# Nanobody replacements against a Bacillaceae cytoplasmic protein

The target is a cytoplasmic protein from Bacillaceae.

Target sequence: MTYFELLQALKPYHVFIYTGDKQGDLDLIEEEVKELRRLGLVDQTFFRDAMVALAKERHTLKHKG

Starting nanobody, numbered sequentially along the chain: QVQLVESGGGLVQAGGSLRLSCVVSGSTPRIISAGWYRQAPGKQRELVAAINFRDRTRYVDSVKGRFTISKDNAKKTVYLQMNSLKPEDTADYFCNLGILDGELLEVWGQGTQVTVSS

Here is the predicted structure of the unmutated complex.
Amino acid sequence: MTYFELLQALKPYHVFIYTGDKQGDLDLIEEEVKELRRLGLVDQTFFRDAMVALAKERHTLKHKG
Amino acid sequence: QVQLVESGGGLVQAGGSLRLSCVVSGSTPRIISAGWYRQAPGKQRELVAAINFRDRTRYVDSVKGRFTISKDNAKKTVYLQMNSLKPEDTADYFCNLGILDGELLEVWGQGTQVTVSS
Repeated sequence: MTYFELLQALKPYHVFIYTGDKQGDLDLIEEEVKELRRLGLVDQTFFRDAMVALAKERHTLKHKG
Repeated sequence: QVQLVESGGGLVQAGGSLRLSCVVSGSTPRIISAGWYRQAPGKQRELVAAINFRDRTRYVDSVKGRFTISKDNAKKTVYLQMNSLKPEDTADYFCNLGILDGELLEVWGQGTQVTVSS
């Protein structure tokens, strides 16, 4: 699952994150995904795929240069 | 087997009010989140108001203070209260729901037209 696919998958939960800071956005999205898992609104497979997608996006941001 | 019925649209004079309703039918669905979107002719569909899975609301700037989204799981209904309407609010309004009915489903309504005359 790509980062863009994760954002599309989060639309049915109406999670909209715009801070003007990409790293801040990633932190907030991670918190929302964890809460979705805690509430049982996503399964374990989705949770793992989402966390991988976030980790990849953080890595790209950190090494984009 | 989940169905959405939108209602409450119509023709209203500028300064007037409308309340849009979005009713869910089917076995015992639970509304997790909701959004109202609008689309004017020749434009892309845009978010107007949302209530997320944590029950936090968000509004586009042009409707803040005038529109209010709410949900009522006992009635299986989501509302958009639209006050101080302007001609610029003229559009088709669509309800999009995140619903738990055995599994999480995203459901779109068919739209209800709002026309605001000057």

All structures and binding effects described here are computed, and none is measured.

## CDR3 beside target P12

The first mutant is T28->D + G98->L. The binder's T28, in CDR1, has no lasting contact, and G98, in CDR3, only grazes target P12 and H14. The pair is predicted to bind better and becomes the parent sequence. L98 rests against target P12 and Y13, while D28 stays clear of the interface. Leucine plausibly covers nonpolar surface that glycine leaves open, although the two replacements are not tested separately.

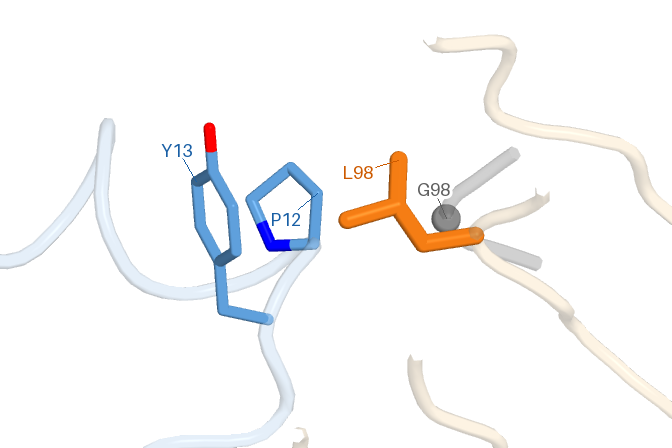
G98->L beside target P12 and Y13, with the old side chain gray, the new one orange and target residues blue. Dashes in these pictures mark polar contacts in a single prediction; the discussion ignores those that don't recur across predictions.

E106->D shortens a CDR3 side chain that lies against target P12. The calculation favors it, and it joins the parent sequence. D106 still touches P12, and the binder's N96 gains a backbone hydrogen bond to target H14. The shorter acid may let the loop settle more closely.

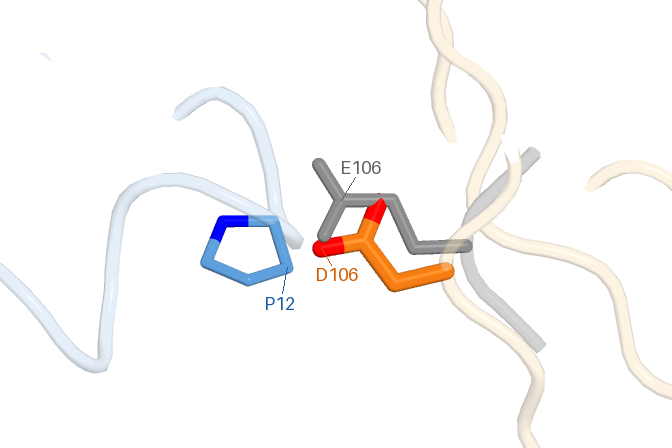
E106->D beside target P12.

## The nonpolar surface around target Y13 and L41

I32->F + F53->W + L98->F enlarges three hydrophobic binder residues. I32 touches target L41, and L98 covers P12 and Y13. F53, in CDR2, forms a backbone-to-backbone hydrogen bond with target Y13 and nestles among V15, E32, E35, L36, L39 and L41. This mutant is predicted to bind far worse and is dropped. No reliable bound structure emerges. Crowding is a reasonable guess, but it cannot be assigned to any one ring.

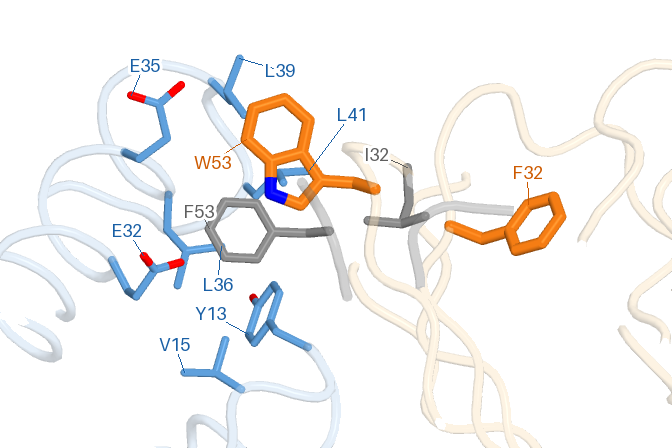
F53->W and I32->F laid onto the parent's pose, near target Y13, V15, L36, L39 and L41.

In R58->N + L98->I + L104->Y, the binder's R58 initially lies on target F16 and hydrogen-bonds to its backbone, L98 covers P12 and Y13, and L104 meets L41. The calculation disfavors the combination, so the parent sequence stands. N58 keeps the F16 contacts, and Y104 adds a hydrogen bond to the backbone of target L39. However, I98 only brushes the target, and the binder's I32 and S33 lose contacts. Isoleucine, branching nearer the backbone, may cover P12 and Y13 less well than leucine.

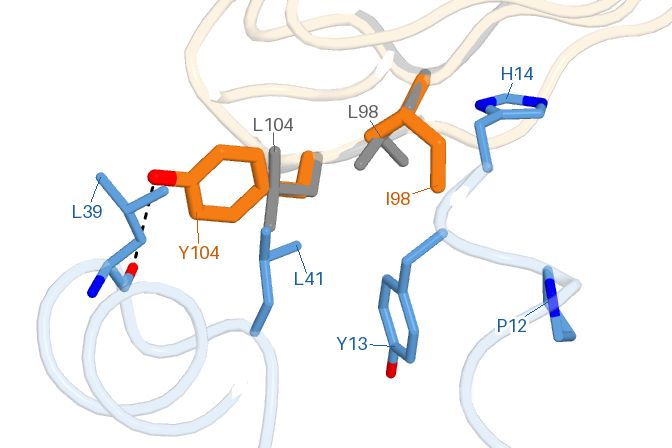
L98->I and L104->Y near target P12, Y13, L39 and L41, with the parent laid onto the new pose.

## The target loop around H14

N52->D + D101->R changes a CDR2 residue resting on target H14 and a CDR3 residue with no persistent contact. Predicted binding is essentially unchanged, and the mutant is not kept. D52, similar in shape to asparagine, still rests on H14, and R101 remains unengaged. Gains elsewhere, including binder F53 against target Y13, may offset losses at F16 and H14.

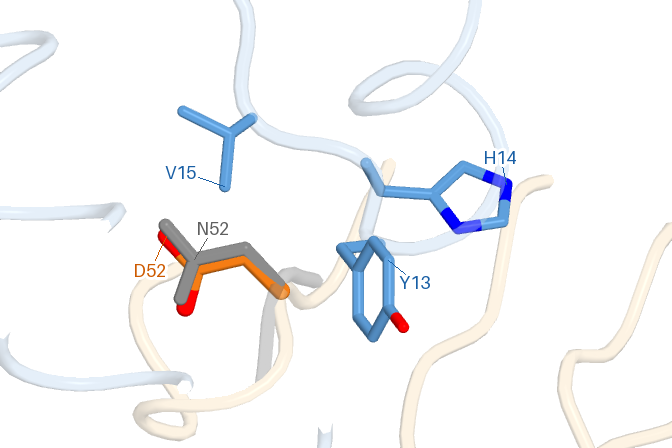
N52->D beside target Y13, H14 and V15.

N52->D + D55->G pairs the same replacement at the H14 contact with one at a CDR2 position that does not hold the target. The calculation shows no clear preference, leaving the parent sequence in place. D52 again lies on H14 and G55 finds no partner, which suggests that both are tolerated.

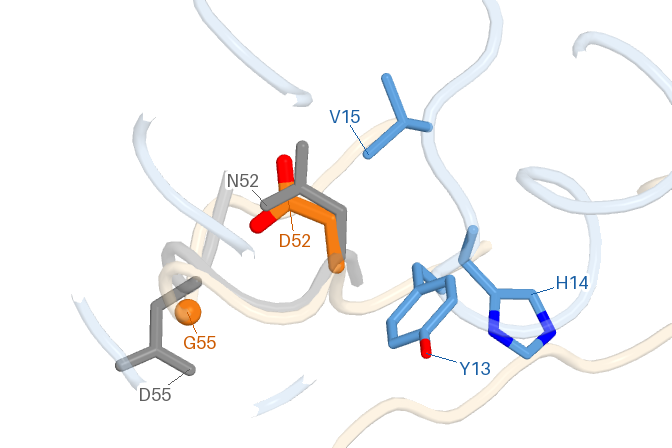
N52->D and D55->G, with target Y13, H14 and V15.

S33->N + N96->D + D106->Y alters the binder's polar contacts with this region. S33 hydrogen-bonds to target H14 and the P12 backbone and touches Y13, N96 hydrogen-bonds to H14, and D106 lies on P12. The mutant is strongly disfavored by the calculation and is discarded. It yields no dependable pose. Added bulk at 33 or 106, or the loss of the amide donor at 96, could each disturb the fit.

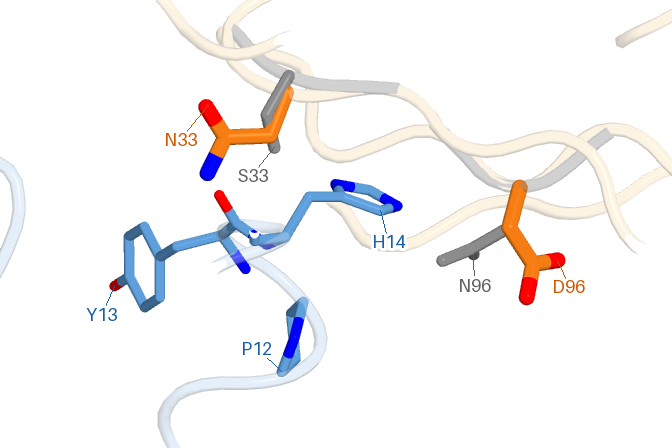
S33->N and N96->D laid onto the parent's pose, beside target P12, Y13 and H14.

Next comes G35->S + I51->L + L104->A. The backbone of binder G35 hydrogen-bonds to target H14, I51 grazes that histidine, and L104 meets L41. Much worse binding is predicted, and the parent sequence is retained. S35 touches and hydrogen-bonds to H14, but the binder's S33 and A34 lose their bonds to it. L51 makes no lasting contact, and A104 scarcely reaches L41. A side chain at 35 may displace the histidine, while alanine gives up nonpolar coverage.

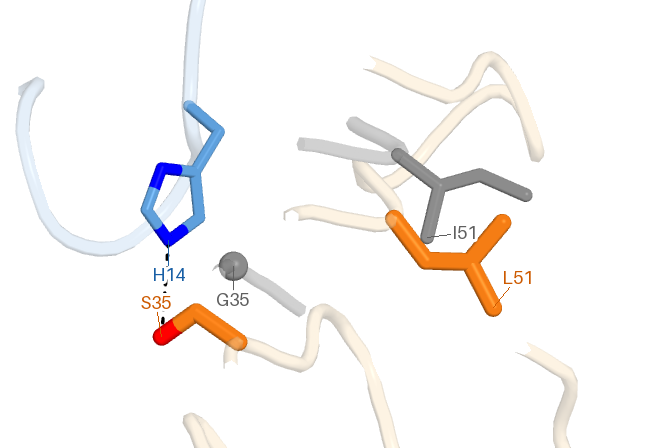
G35->S and I51->L near target H14.

N52->D + T57->P + D101->R involves binder N52, against target H14, and two residues without stable contacts. This mutant is predicted to bind better and becomes the parent sequence. D52 stays on H14, and neither P57 nor R101 engages the target. The binder's framework residue Y37 now touches and hydrogen-bonds to H14, and F53 leans on target Y13. Since N52->D + D101->R alone is neutral, the proline makes the difference in this background, perhaps by stiffening the CDR2 backbone.

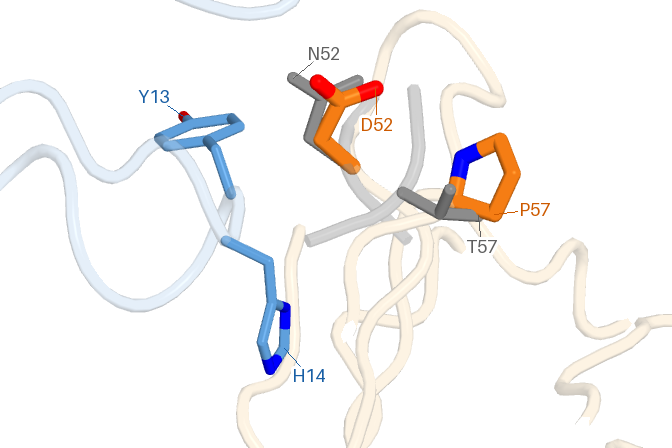
N52->D and T57->P, with target Y13 and H14.

## The target's helical pocket and the adjoining loop

F53->T replaces the binder ring that sits among target Y13, V15, E32, E35, L36, L39 and L41. The calculation strongly disfavors it, and F53 stays. T53 hydrogen-bonds to target E32 but loses the pocket contacts and the backbone bond to Y13. Polar bonds at the rim apparently cannot make up for an emptied hydrophobic pocket.

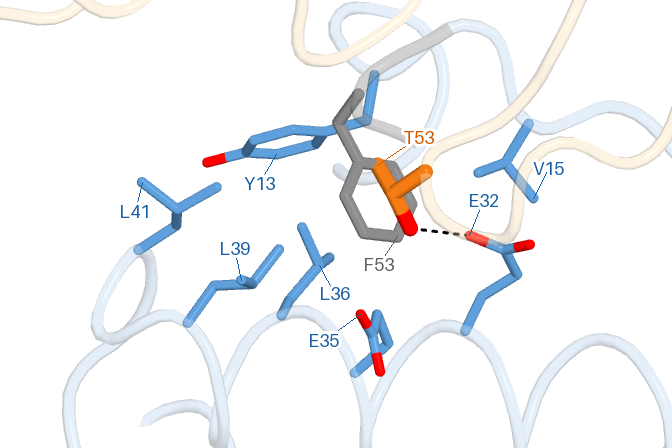
F53->T among target Y13, V15, E32, E35, L36, L39 and L41.

R30->I + I99->V changes CDR1 and CDR3 residues that have no regular partner on the target. The mutant is predicted to bind about as well as the parent sequence and is not adopted. Neither new side chain forms a lasting contact, which probably explains the indifference.

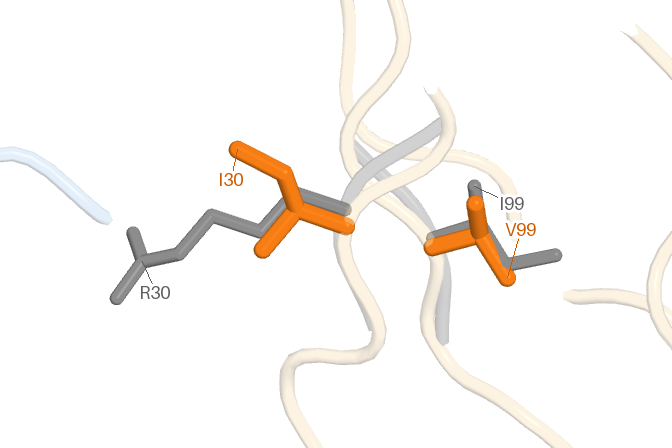
R30->I and I99->V, with no target residue near enough to draw.

N96->L exchanges a binder amide that hydrogen-bonds to target H14 for a hydrocarbon of similar size. Predicted binding is far worse, so N96 remains. L96 touches H14 without bonding to it, and binder S33 no longer lies against the histidine. This single replacement suggests that H14 needs a polar partner here.

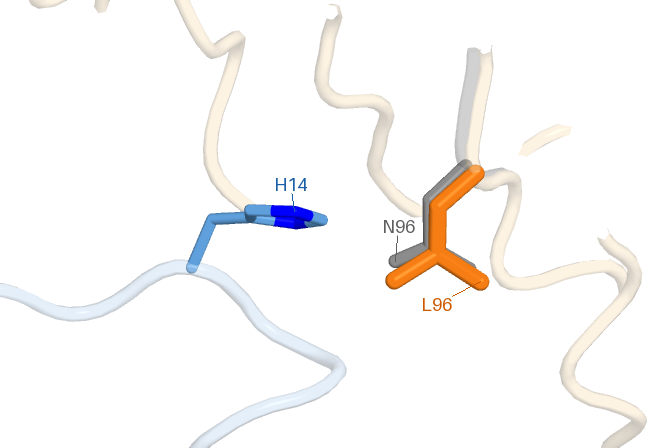
N96->L beside target H14.

D52->S + F53->W alters the binder's CDR2 contact with target H14 and the neighboring ring in the pocket. The pair is heavily disfavored by the calculation and is set aside. The model finds no convincing placement. Both tryptophan-bearing mutants behave this way, consistent with a pocket too tight for the larger ring, though each carries other replacements.

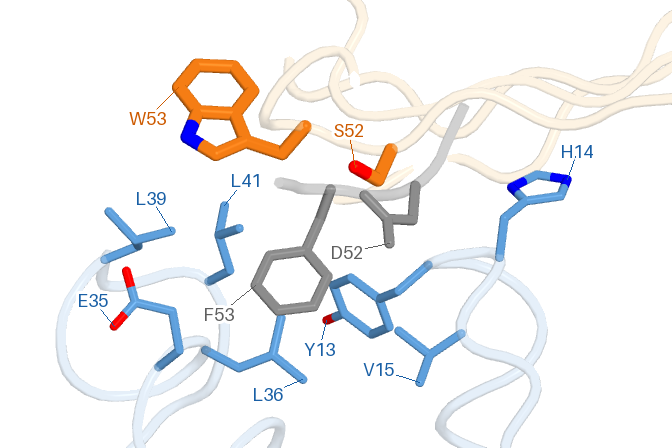
F53->W and D52->S laid onto the parent's pose, near target Y13, H14, V15, L36 and L39.

## The binder's CDR1 and its neighbors

G35->D + L98->F + L104->W adds bulk where binder G35 bonds through its backbone to target H14, L98 covers P12 and Y13, and L104 meets Y13 and L41. This mutant is predicted to bind much worse and is not carried forward. D35 hydrogen-bonds to H14, while binder Y37 loses its hold on it. F98 shifts from Y13 to H14, and W104 leaves L41 to lie on P12 and Y13, hydrogen-bonding to the latter. The larger side chains seem to gain contacts by displacing better ones.

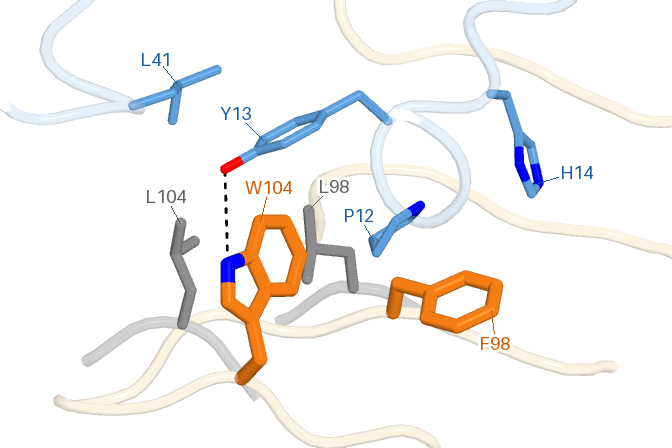
L104->W and L98->F near target P12, Y13, H14 and L41.

P29->I replaces a CDR1 proline with no sustained target contact. The calculation is indifferent, and the parent sequence keeps P29. I29 is equally unengaged, so the proline's rigidity appears dispensable here.

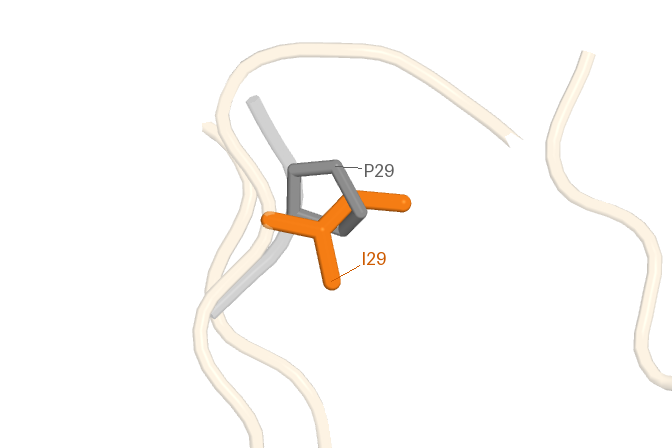
P29->I, with no target residue close enough to show.

In S33->T + A34->L + F53->L, binder S33 starts out bonded to target H14 and the P12 backbone, A34 skims H14, and F53 fills the pocket. A large loss of binding is predicted, and the mutant is dropped. No trustworthy complex is obtained. Extra bulk may crowd H14, or leucine may underfill the pocket, and these effects cannot be separated.

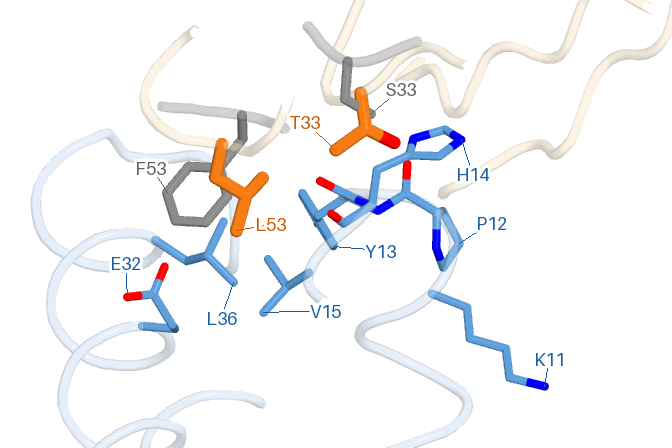
F53->L and S33->T laid onto the parent's pose, near target P12, Y13, H14, V15 and L36.

G35->L + R56->G + D106->E changes the binder glycine bonded to target H14, an arginine in a salt bridge with target E32, and the aspartate on P12. The calculation strongly disfavors this set, and the parent sequence holds. The binding geometry is left uncertain. Leucine may intrude on H14, but the mutant also removes the arginine's charge and reverses an earlier favored replacement.

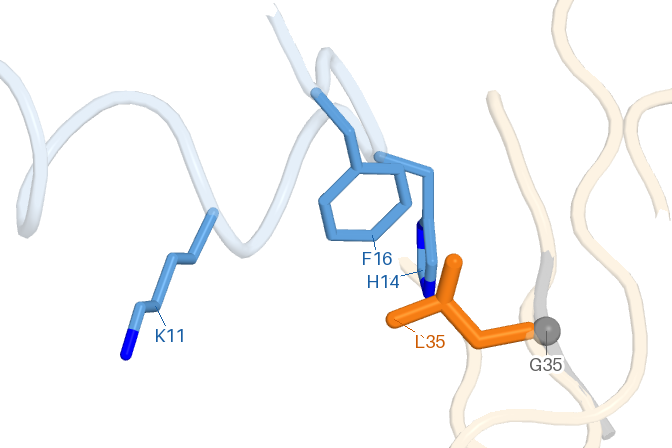
G35->L laid onto the parent's pose, near target K11, H14 and F16.

R30->I + D55->G combines replacements at two binder positions without steady target contacts. Predicted binding stays about level, and neither is retained. Both positions remain unengaged, in keeping with the earlier neutral mutants that contain them.

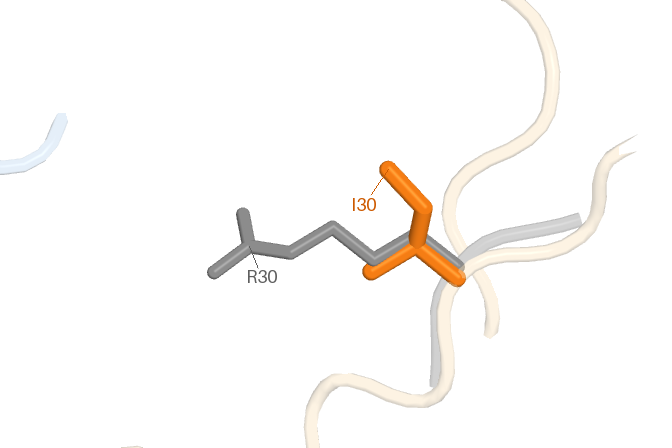
R30->I, with no target residue within drawing range.

## The whole interface

The best design carries T28->D + N52->D + T57->P + G98->L + D101->R + E106->D. It is predicted to bind far better than the starting nanobody, with moderate confidence in the modelled interface.

Final sequence: QVQLVESGGGLVQAGGSLRLSCVVSGSDPRIISAGWYRQAPGKQRELVAAIDFRDRPRYVDSVKGRFTISKDNAKKTVYLQMNSLKPEDTADYFCNLLILRGELLDVWGQGTQVTVSS

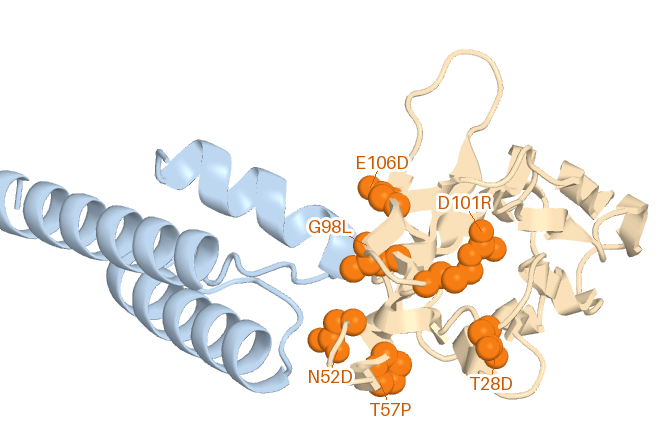
The final complex, with the target pale blue, the binder pale orange and side chains that differ from the start as orange spheres.

The predictions favor a binder that surrounds target H14 with hydrogen-bonding partners, here S33, Y37, N96 and the backbone of G35. They also favor phenylalanine at binder position 53, filling the pocket lined by target V15, L36, L39 and L41. Single replacements give the firmest support to F53 and N96.

Around this core, the favored design has medium aliphatic side chains: L98 on target P12 and Y13, L104 on Y13 and L41, and I32 on L41. Binder R54 and R56 pair with target E32, while L47 and R58 cover target F16. The calculation prefers aspartate to glutamate at binder position 106, and proline to threonine at 57 alongside D52 and R101.

The predictions argue against a small polar residue at binder position 53 or a nonpolar one at 96. They also caution against any side chain at 35 and larger rings at 53, 98 or 104, although these appear only in combined mutants. Replacements at the noncontacting positions 29, 30, 55 and 99 make little predicted difference.